The target is a cysteine-rich CPCC domain-containing protein from Sphingomonadales.

Target sequence: MSHDAPFKRCCPCCDNRTLDEHADYEICPVCFWEDDGQDDESANEIWGGANGDISLTAARQNYIRIGAADPKNLRHVRAPTEAEAAR

Starting binder sequence: MSKRERRVLERQLKELPGVILRIVEAFKKGDYKKLNALMAKHDISDEEAEIAIRNMDIVEAYVAAQ

Predicted starting complex, target first:
């Protein structure tokens, strides 16, 4: 059961422990958000680039509704592991 | 580099310069998990990624000049 996931950083979109670094454009394997450094303070902004026209706020709502940051990525997402979801 | 490969690379750098650079960087680090995730998210084919990687010096120079 012990994994690297308890030591990973939380994805800002889905809040699972999936990222090794902060704001390093890593793609969360659970929700497929690309971590470009958006946070709570910038969550309503559309930054373009890595996540196109999807704000972090919209991505969070999408994740709750359909399990992905962006509907375009539904075929790529997966459920988090127990370690990734651990609090 | 063929005429077709040049056209592919030019379009990549026009439309997705940051993504293409990060693909090259992931390849250089041997971070194939990140490489594959970037390709999946941004619909980059194996051939397109190979073109960018074979021409990584051009990719790096182009982005640095932006």
């Amino acid at each position: 059961m012990s994994h690297d996931a308890p030591f990973k950083r939380c994805c800002p979109c889905c809040d699972n422990r999936t990222l090794d670094e902060h704001a390093d454009y890593e793609i969360c394997p659970v929700c497929f958000w690309e971590d470009d450094g958006q946070d709570d303070e910038s969550a309503n902004e559309i930054w373009g680039g890595a996540n196109g026209d999807i704000s972090l706020t919209a991505a969070r709502q999408n994740y709750i509704r359909i399990g992905a940051a962006d509907p375009k990525n539904l075929r790529h997402v997966r459920a988090p592991t127990e370690a990734e979801a651990a609090r | 580099m063929s005429k077709r490969e040049r056209r592919v690379l030019e379009r990549q750098l026009k439309e997705l310069p940051g993504v293409i650079l990060r693909i090259v960087e992931a390849f250089k680090k041997g971070d194939y998990k990140k490489l594959n995730a970037l390709m999946a998210k941004h619909d980059i084919s194996d051939e397109e990624a190979e073109i960018a990687i074979r021409n990584m010096d051009i990719v790096e120079a182009y982005v640095a000049a932006q």

All structures and binding outcomes described here are computed predictions, not assay results.

## Variant 1

Binder Lys34 changes to Asn and Lys41 to Arg, both in helix 3. Lys34 pairs with target Asp24 and rests on Tyr25. Lys41 lies against target Ile27 and Phe32, forms a salt bridge with Glu34, and hydrogen-bonds to Asn51 and the backbones of Phe32 and Ala50.

When you put these mutations into the binder, predicted affinity falls sharply, and no reliable pose emerges. Arginine keeps the charge, but its broad tip may not fit where lysine's compact amine does. The starting design remains the baseline.

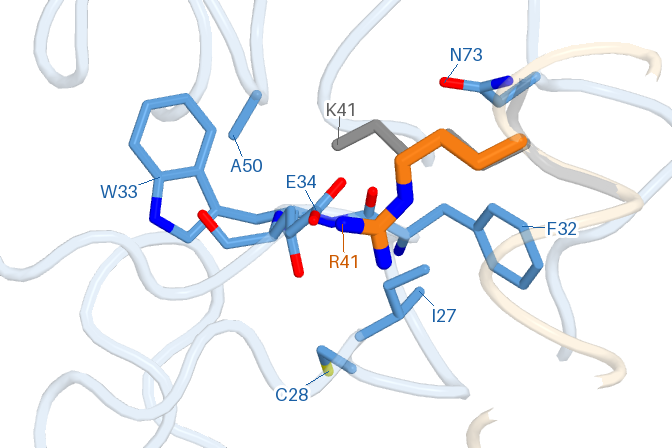
Lys41 to Arg, overlaid on the earlier pose near target Ile27, Phe32 and Glu34, with the old side chain gray, the new one orange and target residues blue. The close-ups each come from a single predicted structure, whose polar contacts are dashed; the description keeps to bonds found in a majority of the models.

## Variant 2

Binder Ala37, which touches target Ile27, changes to Ile. Ala40, which touches target Phe32 and His76 and hydrogen-bonds to the latter through its backbone, changes to Leu.

It would seem that the pair leaves predicted affinity about where it was, so the baseline stands. Ile37 additionally reaches target Pro29 and Phe32, while Leu40 keeps His76 but loses Phe32. Binder Lys41 gains a backbone hydrogen bond with target Asn73, and Lys34 loses its salt bridge. Gains and losses may cancel.

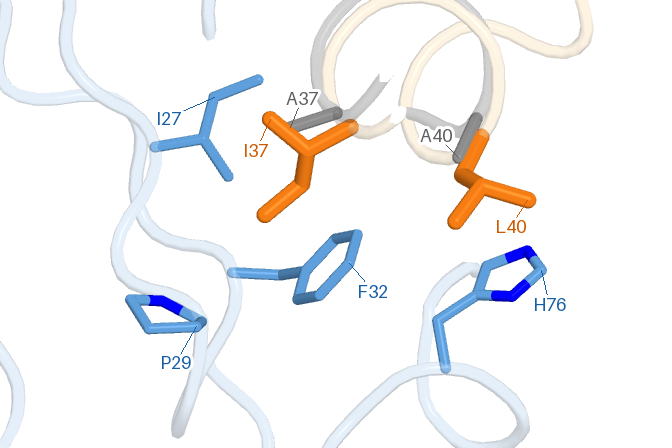
Ala37 to Ile and Ala40 to Leu beside target Ile27, Pro29, Phe32 and His76.

## Variant 3

Binder Lys34, the partner of target Asp24, changes to Trp, and Ala37, against target Ile27, changes to Val.

By the model's reckoning, this variant is a much weaker binder than the baseline and is discarded. Its placement is uncertain. Since position 37 has already accepted isoleucine, the bulky tryptophan is the likelier problem.

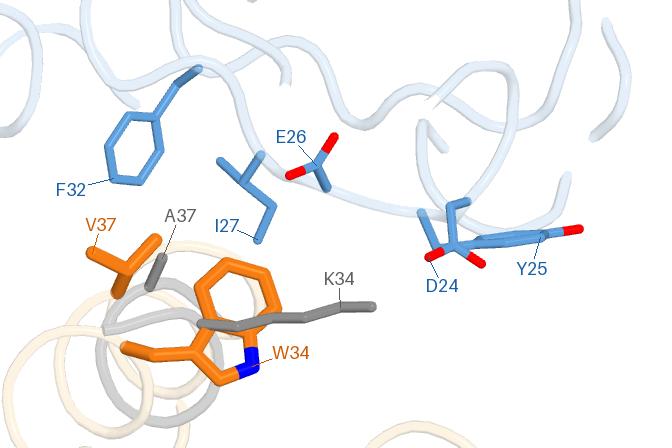
Lys34 to Trp and Ala37 to Val near target Asp24, Tyr25 and Ile27.

## Variant 4

Binder Ala37 changes to Ser, Leu38 to Ile and Ala40 to Ser. The first two contact target Ile27, and the third contacts Phe32 and His76.

The combination appears highly detrimental to predicted binding and is dropped. No convincing complex results. Serines may suit this nonpolar patch poorly, and all three replacements favor a helix less than the originals.

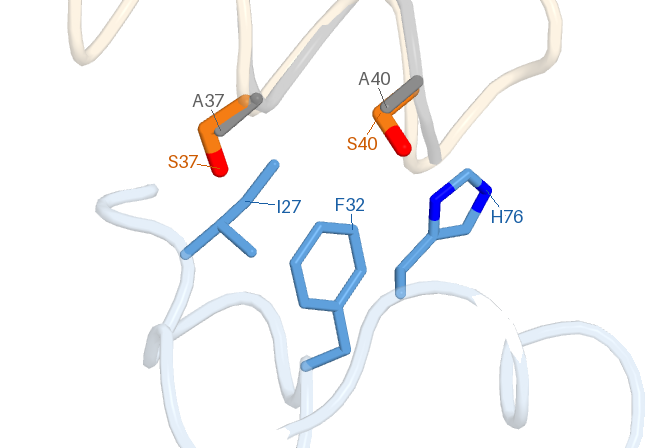
Ala40 to Ser and Ala37 to Ser, overlaid on the earlier pose near target Ile27, Phe32 and His76.

## Variant 5

Binder Arg22 changes to Asp, Leu38 to Gln and Lys41 to Arg. Arg22, in helix 2, rests on target Tyr25 and shares Glu34 with Lys41, while Leu38 covers target Ile27.

With these mutations in the binder, predicted affinity drops steeply, and the baseline stays. The model finds no dependable pose. Aspartate could repel target Glu34 and glutamine weakens a nonpolar contact, but Arg41 may also be responsible.

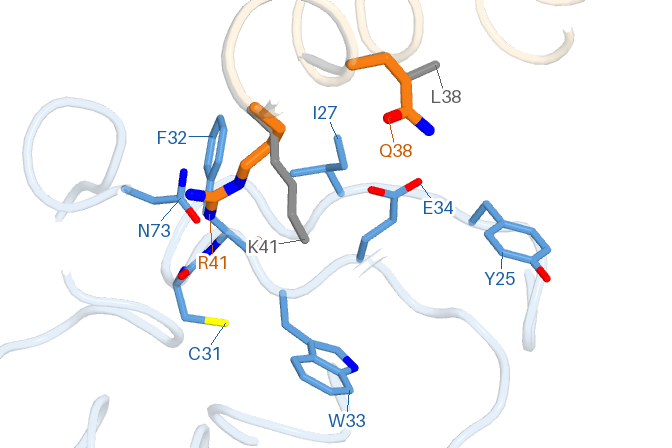
Lys41 to Arg and Leu38 to Gln, overlaid on the earlier pose near target Tyr25, Ile27 and Glu34.

## Variant 6

Binder Ala40 changes to Asn, Lys41 to Arg and His42 to Met. Ala40 meets target Phe32 and His76, while Lys41 and His42 both bond to target Glu34.

It would seem that these mutations leave predicted affinity far lower, and none is kept. The pose is again unresolved. Methionine cannot replace histidine's hydrogen bond, and the recurrence of Arg41 in such results adds to the suspicion against it.

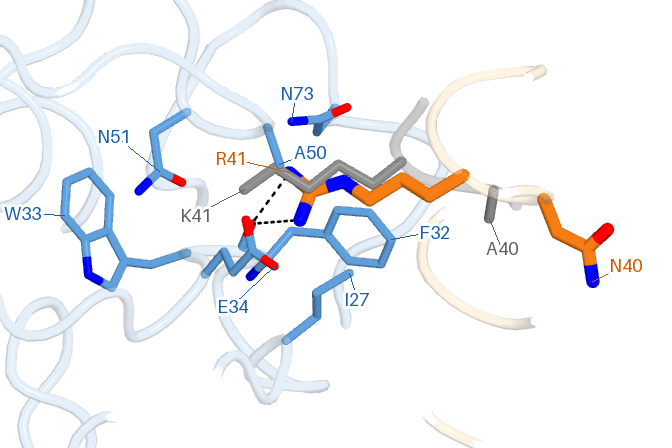
Lys41 to Arg and Ala40 to Asn near target Phe32, Glu34 and Asn51.

## Variant 7

Binder Arg7 changes to Glu and Gln12 to Arg. Both sit in helix 1, without lasting target contact.

By the model's reckoning, this variant binds more strongly and becomes the baseline. Neither new residue engages the target, so contacts do not explain the gain.

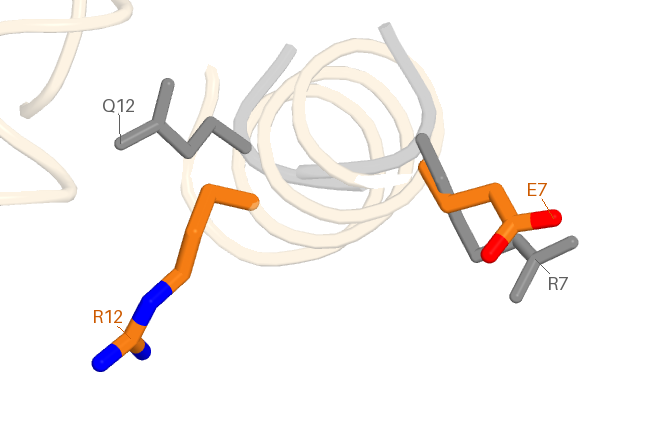
Arg7 to Glu and Gln12 to Arg, with no target residue close enough to draw.

## Variant 8

Binder Glu7 returns to Arg, Val19 changes to Ala and Lys34 to Asn. Only Lys34 contacts the target, through a salt bridge and a hydrogen bond with Asp24.

The set appears beneficial to predicted binding and becomes the baseline. Asn34 hydrogen-bonds to the backbones of target Tyr25 and Ile27 and lies against Glu26. Binder Lys29 takes over the salt bridge with Asp24, and Arg22 gains contact with target Ala50. A short amide plausibly suits this exposed strand edge, although the other mutations, which make no contact, may contribute. The result also points toward Arg41 as the liability in variant 1.

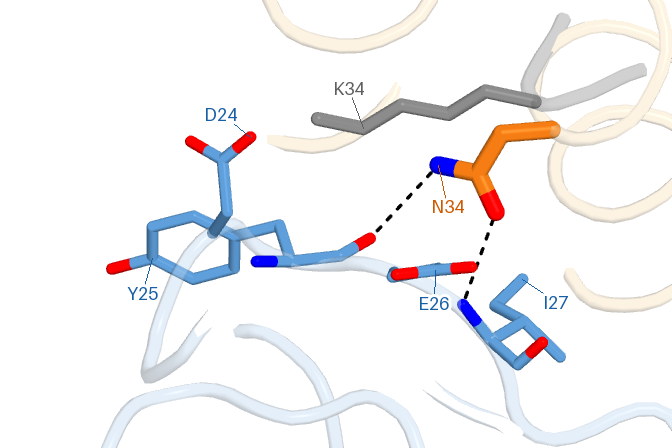
Lys34 to Asn beside target Asp24, Tyr25, Glu26 and Ile27.

## Variant 9

Binder Lys3 changes to Ala in helix 1, Ile20 to Leu in helix 2 and Asp31 to Asn in the following loop. None normally touches the target.

When you introduce these mutations, predicted affinity falls, and they are set aside. Asn31 grazes target Ala23, binder Lys29 loses its salt bridge with Asp24, and Lys41 packs less against Glu34. A shift in the loop might be responsible.

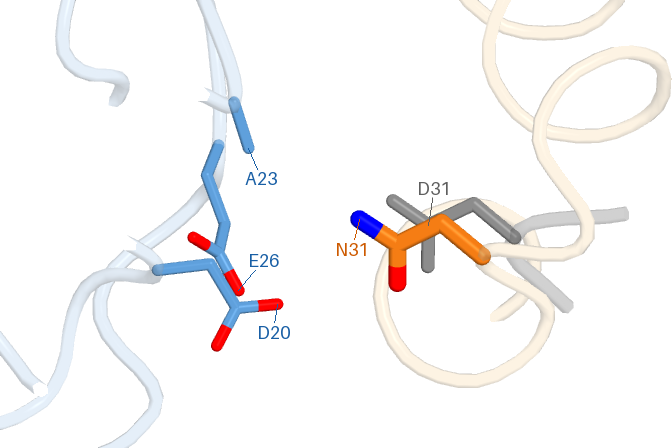
Asp31 to Asn near target Asp20, Ala23 and Glu26.

## Variant 10

Binder Ile20 changes to Leu and Glu25 to Arg. Neither of these helix 2 residues has a persistent target contact.

It would seem that the pair leaves predicted affinity higher, making this the baseline. No new contact accounts for it. Added positive charge may complement the acidic target, but Leu20 also occurs in variant 9, and neither mutation is tested alone.

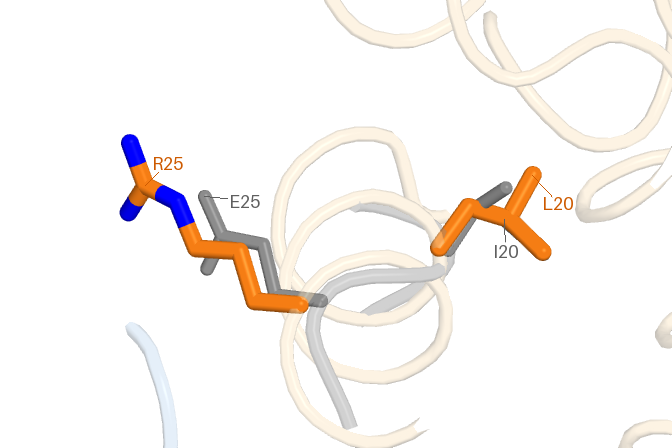
Ile20 to Leu and Glu25 to Arg, with no target residue within drawing range.

## Variant 11

Binder Ala40, whose backbone bonds to target His76, changes to Gly. Lys41, paired with target Glu34, changes to Glu.

By the model's reckoning, this variant binds far more weakly than the baseline and is rejected. It has no well-defined pose. Glutamate probably clashes with the negative charge and backbone oxygens that welcome lysine, and glycine may loosen the helix.

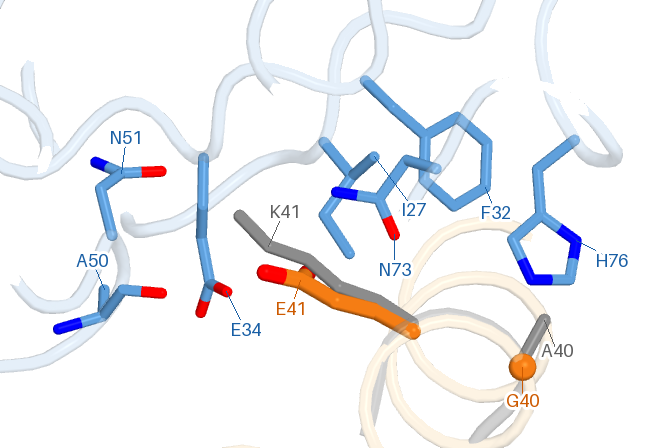
Lys41 to Glu and Ala40 to Gly, overlaid on the earlier pose near target Phe32, Glu34 and His76.

## Variant 12

Binder Asn34, bonded to the backbones of target Tyr25 and Ile27, changes to Tyr. Met39, which makes no steady contact, changes to Lys.

The pair appears very harmful to predicted binding, so the baseline holds. Tyr34 leans on both target residues but keeps only the hydrogen bond to Tyr25. Binder Lys29 loses target Asp24, and Arg22 loses Ala50. The ring seems a poor substitute for the amide, though Lys39, still making no contact, could disturb the binder's fold.

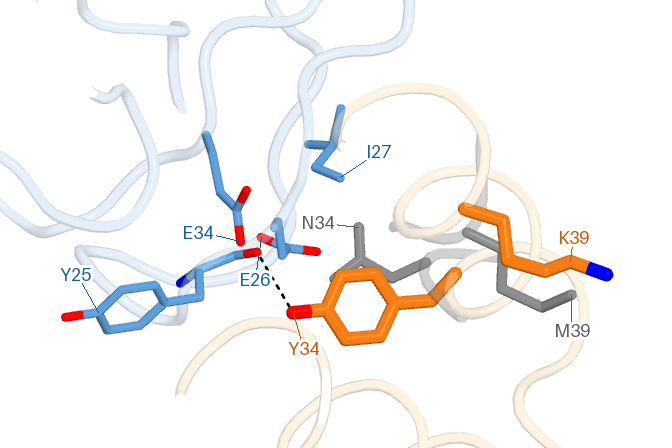
Asn34 to Tyr and Met39 to Lys near target Tyr25, Glu26 and Ile27.

## Variant 13

Binder Asn34 changes to Leu, Leu38 to Phe and Ala40 to Asn. The originals contact the target's Tyr25 to Ile27 strand, Ile27 and His76, respectively.

Put these mutations into the binder and predicted affinity plunges, so they go no further. Leu34 merely touches target Glu26, and Asn40 touches His76 without the backbone bond. Phe38 spreads across target Tyr25, Glu26, Ile27 and Glu34, but the salt bridges of binder Arg22 and Lys29 disappear. Extra packing apparently cannot repay the lost polar bonds.

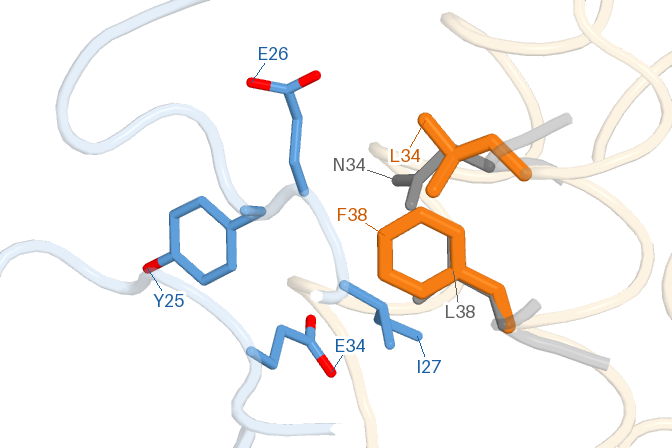
Leu38 to Phe and Asn34 to Leu beside target Tyr25, Glu26, Ile27 and Glu34.

## Variant 14

Binder Arg22 changes to Glu and Lys41 to Arg. Both form salt bridges with target Glu34, and Arg22 also lies against Tyr25 and Ala50.

It would seem that the pair leaves predicted affinity much lower, and the baseline is unchanged. No trustworthy pose is found. Charge repulsion at position 22 may compound a poor fit at 41.

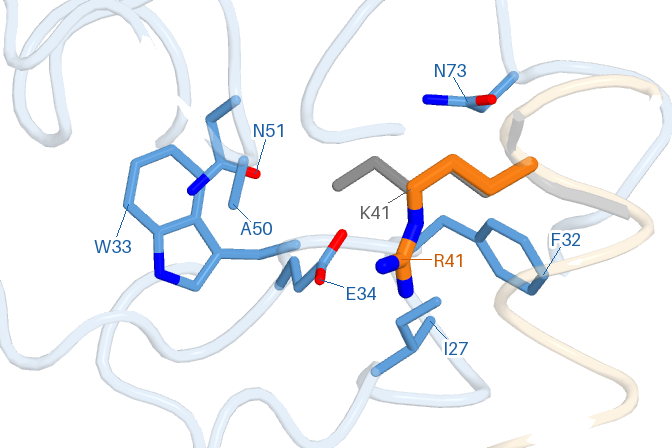
Lys41 to Arg, overlaid on the earlier pose near target Phe32, Glu34 and Asn51.

## Variant 15

Binder Arg22 changes to His and Lys41 to Asn, replacing both salt-bridge partners of target Glu34.

By the model's reckoning, this variant is a far weaker binder and is not retained. Its docking is uncertain. Both replacements can hydrogen-bond, but they probably lack the necessary reach and charge.

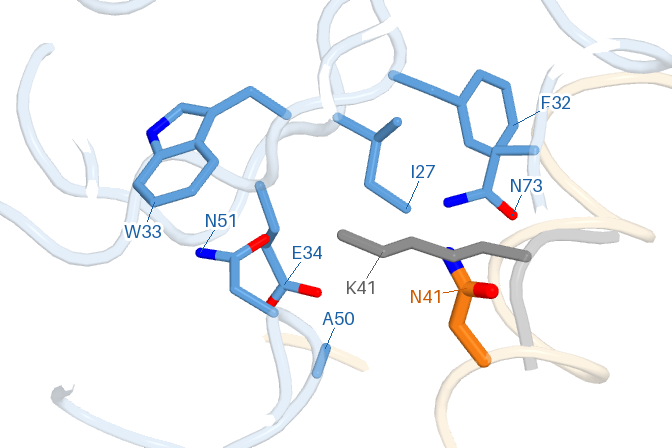
Lys41 to Asn near target Glu34, Ala50 and Asn51.

## Variant 16

Binder Arg22 changes to Tyr, Leu38 to Ile and Lys41 to Val. Arg22 and Lys41 pair with target Glu34, while Leu38 and Lys41 cover Ile27.

The trio appears severely detrimental to predicted binding and is abandoned. The model cannot settle on a complex. Valine offers nonpolar surface but none of lysine's bonding, and target Glu34 is presumably left without a countercharge.

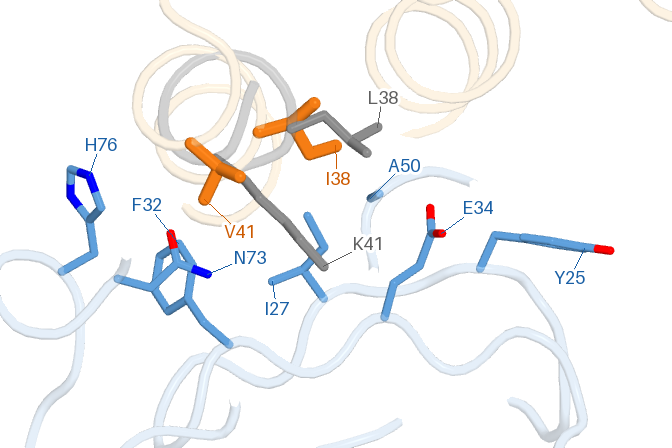
Lys41 to Val and Leu38 to Ile near target Ile27, Phe32 and Glu34.

## Variant 17

Binder Arg22, against target Tyr25, Glu34 and Ala50, changes to Leu. Leu38, against target Ile27, changes to Met.

When you make these mutations, predicted affinity falls a long way, and the baseline stays. Met38 still meets Ile27, but Leu22 retains only Tyr25, and binder Lys41 packs less against Glu34. Losing arginine's salt bridge is the likelier cause.

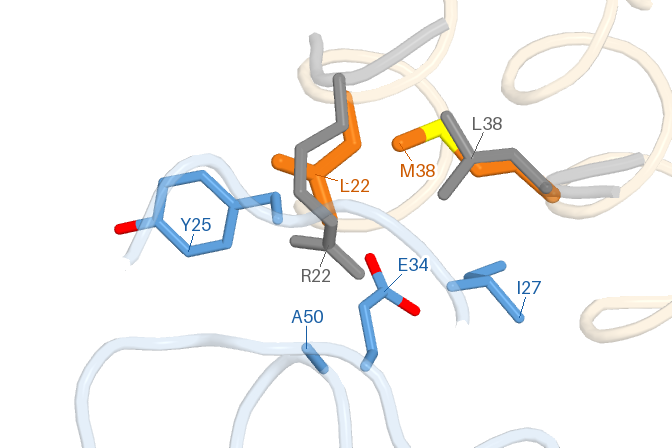
Arg22 to Leu and Leu38 to Met near target Tyr25, Ile27, Glu34 and Ala50.

## The resulting design

The best design is variant 10, carrying Gln12 to Arg, Val19 to Ala, Ile20 to Leu, Glu25 to Arg and Lys34 to Asn. Its interface is modelled with confidence, and it is predicted to bind far better than the starting design.

Final binder sequence: MSKRERRVLERRLKELPGALLRIVRAFKKGDYKNLNALMAKHDISDEEAEIAIRNMDIVEAYVAAQ

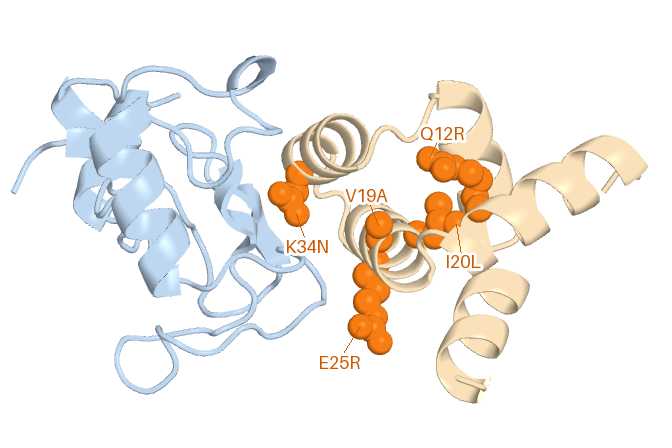
The final complex, with the target pale blue, the binder pale orange and side chains that differ from the start as orange spheres.

## What the target favors

The predictions favor long, positive side chains around target Glu34: binder Arg22 and Lys41, supported by a hydrogen bond from His42. Every variant replacing Arg22 or Lys41 fares much worse, even with arginine at 41, although each carries other mutations too.

At binder position 34, they favor a small amide that bonds to the target's strand backbone, with Lys29 pairing with target Asp24. Target Ile27 is best met by nonpolar residues: Leu38 and Ala37, with isoleucine tolerated at 37. Binder Ala40 holds target His76 through its backbone, as leucine also can, and Asp43 pairs with target Arg75.

The modelled results argue against acidic or uncharged residues at binder positions 22 and 41, bulky or hydrophobic residues at 34, polar residues over target Ile27, and extra packing gained at the cost of polar bonds.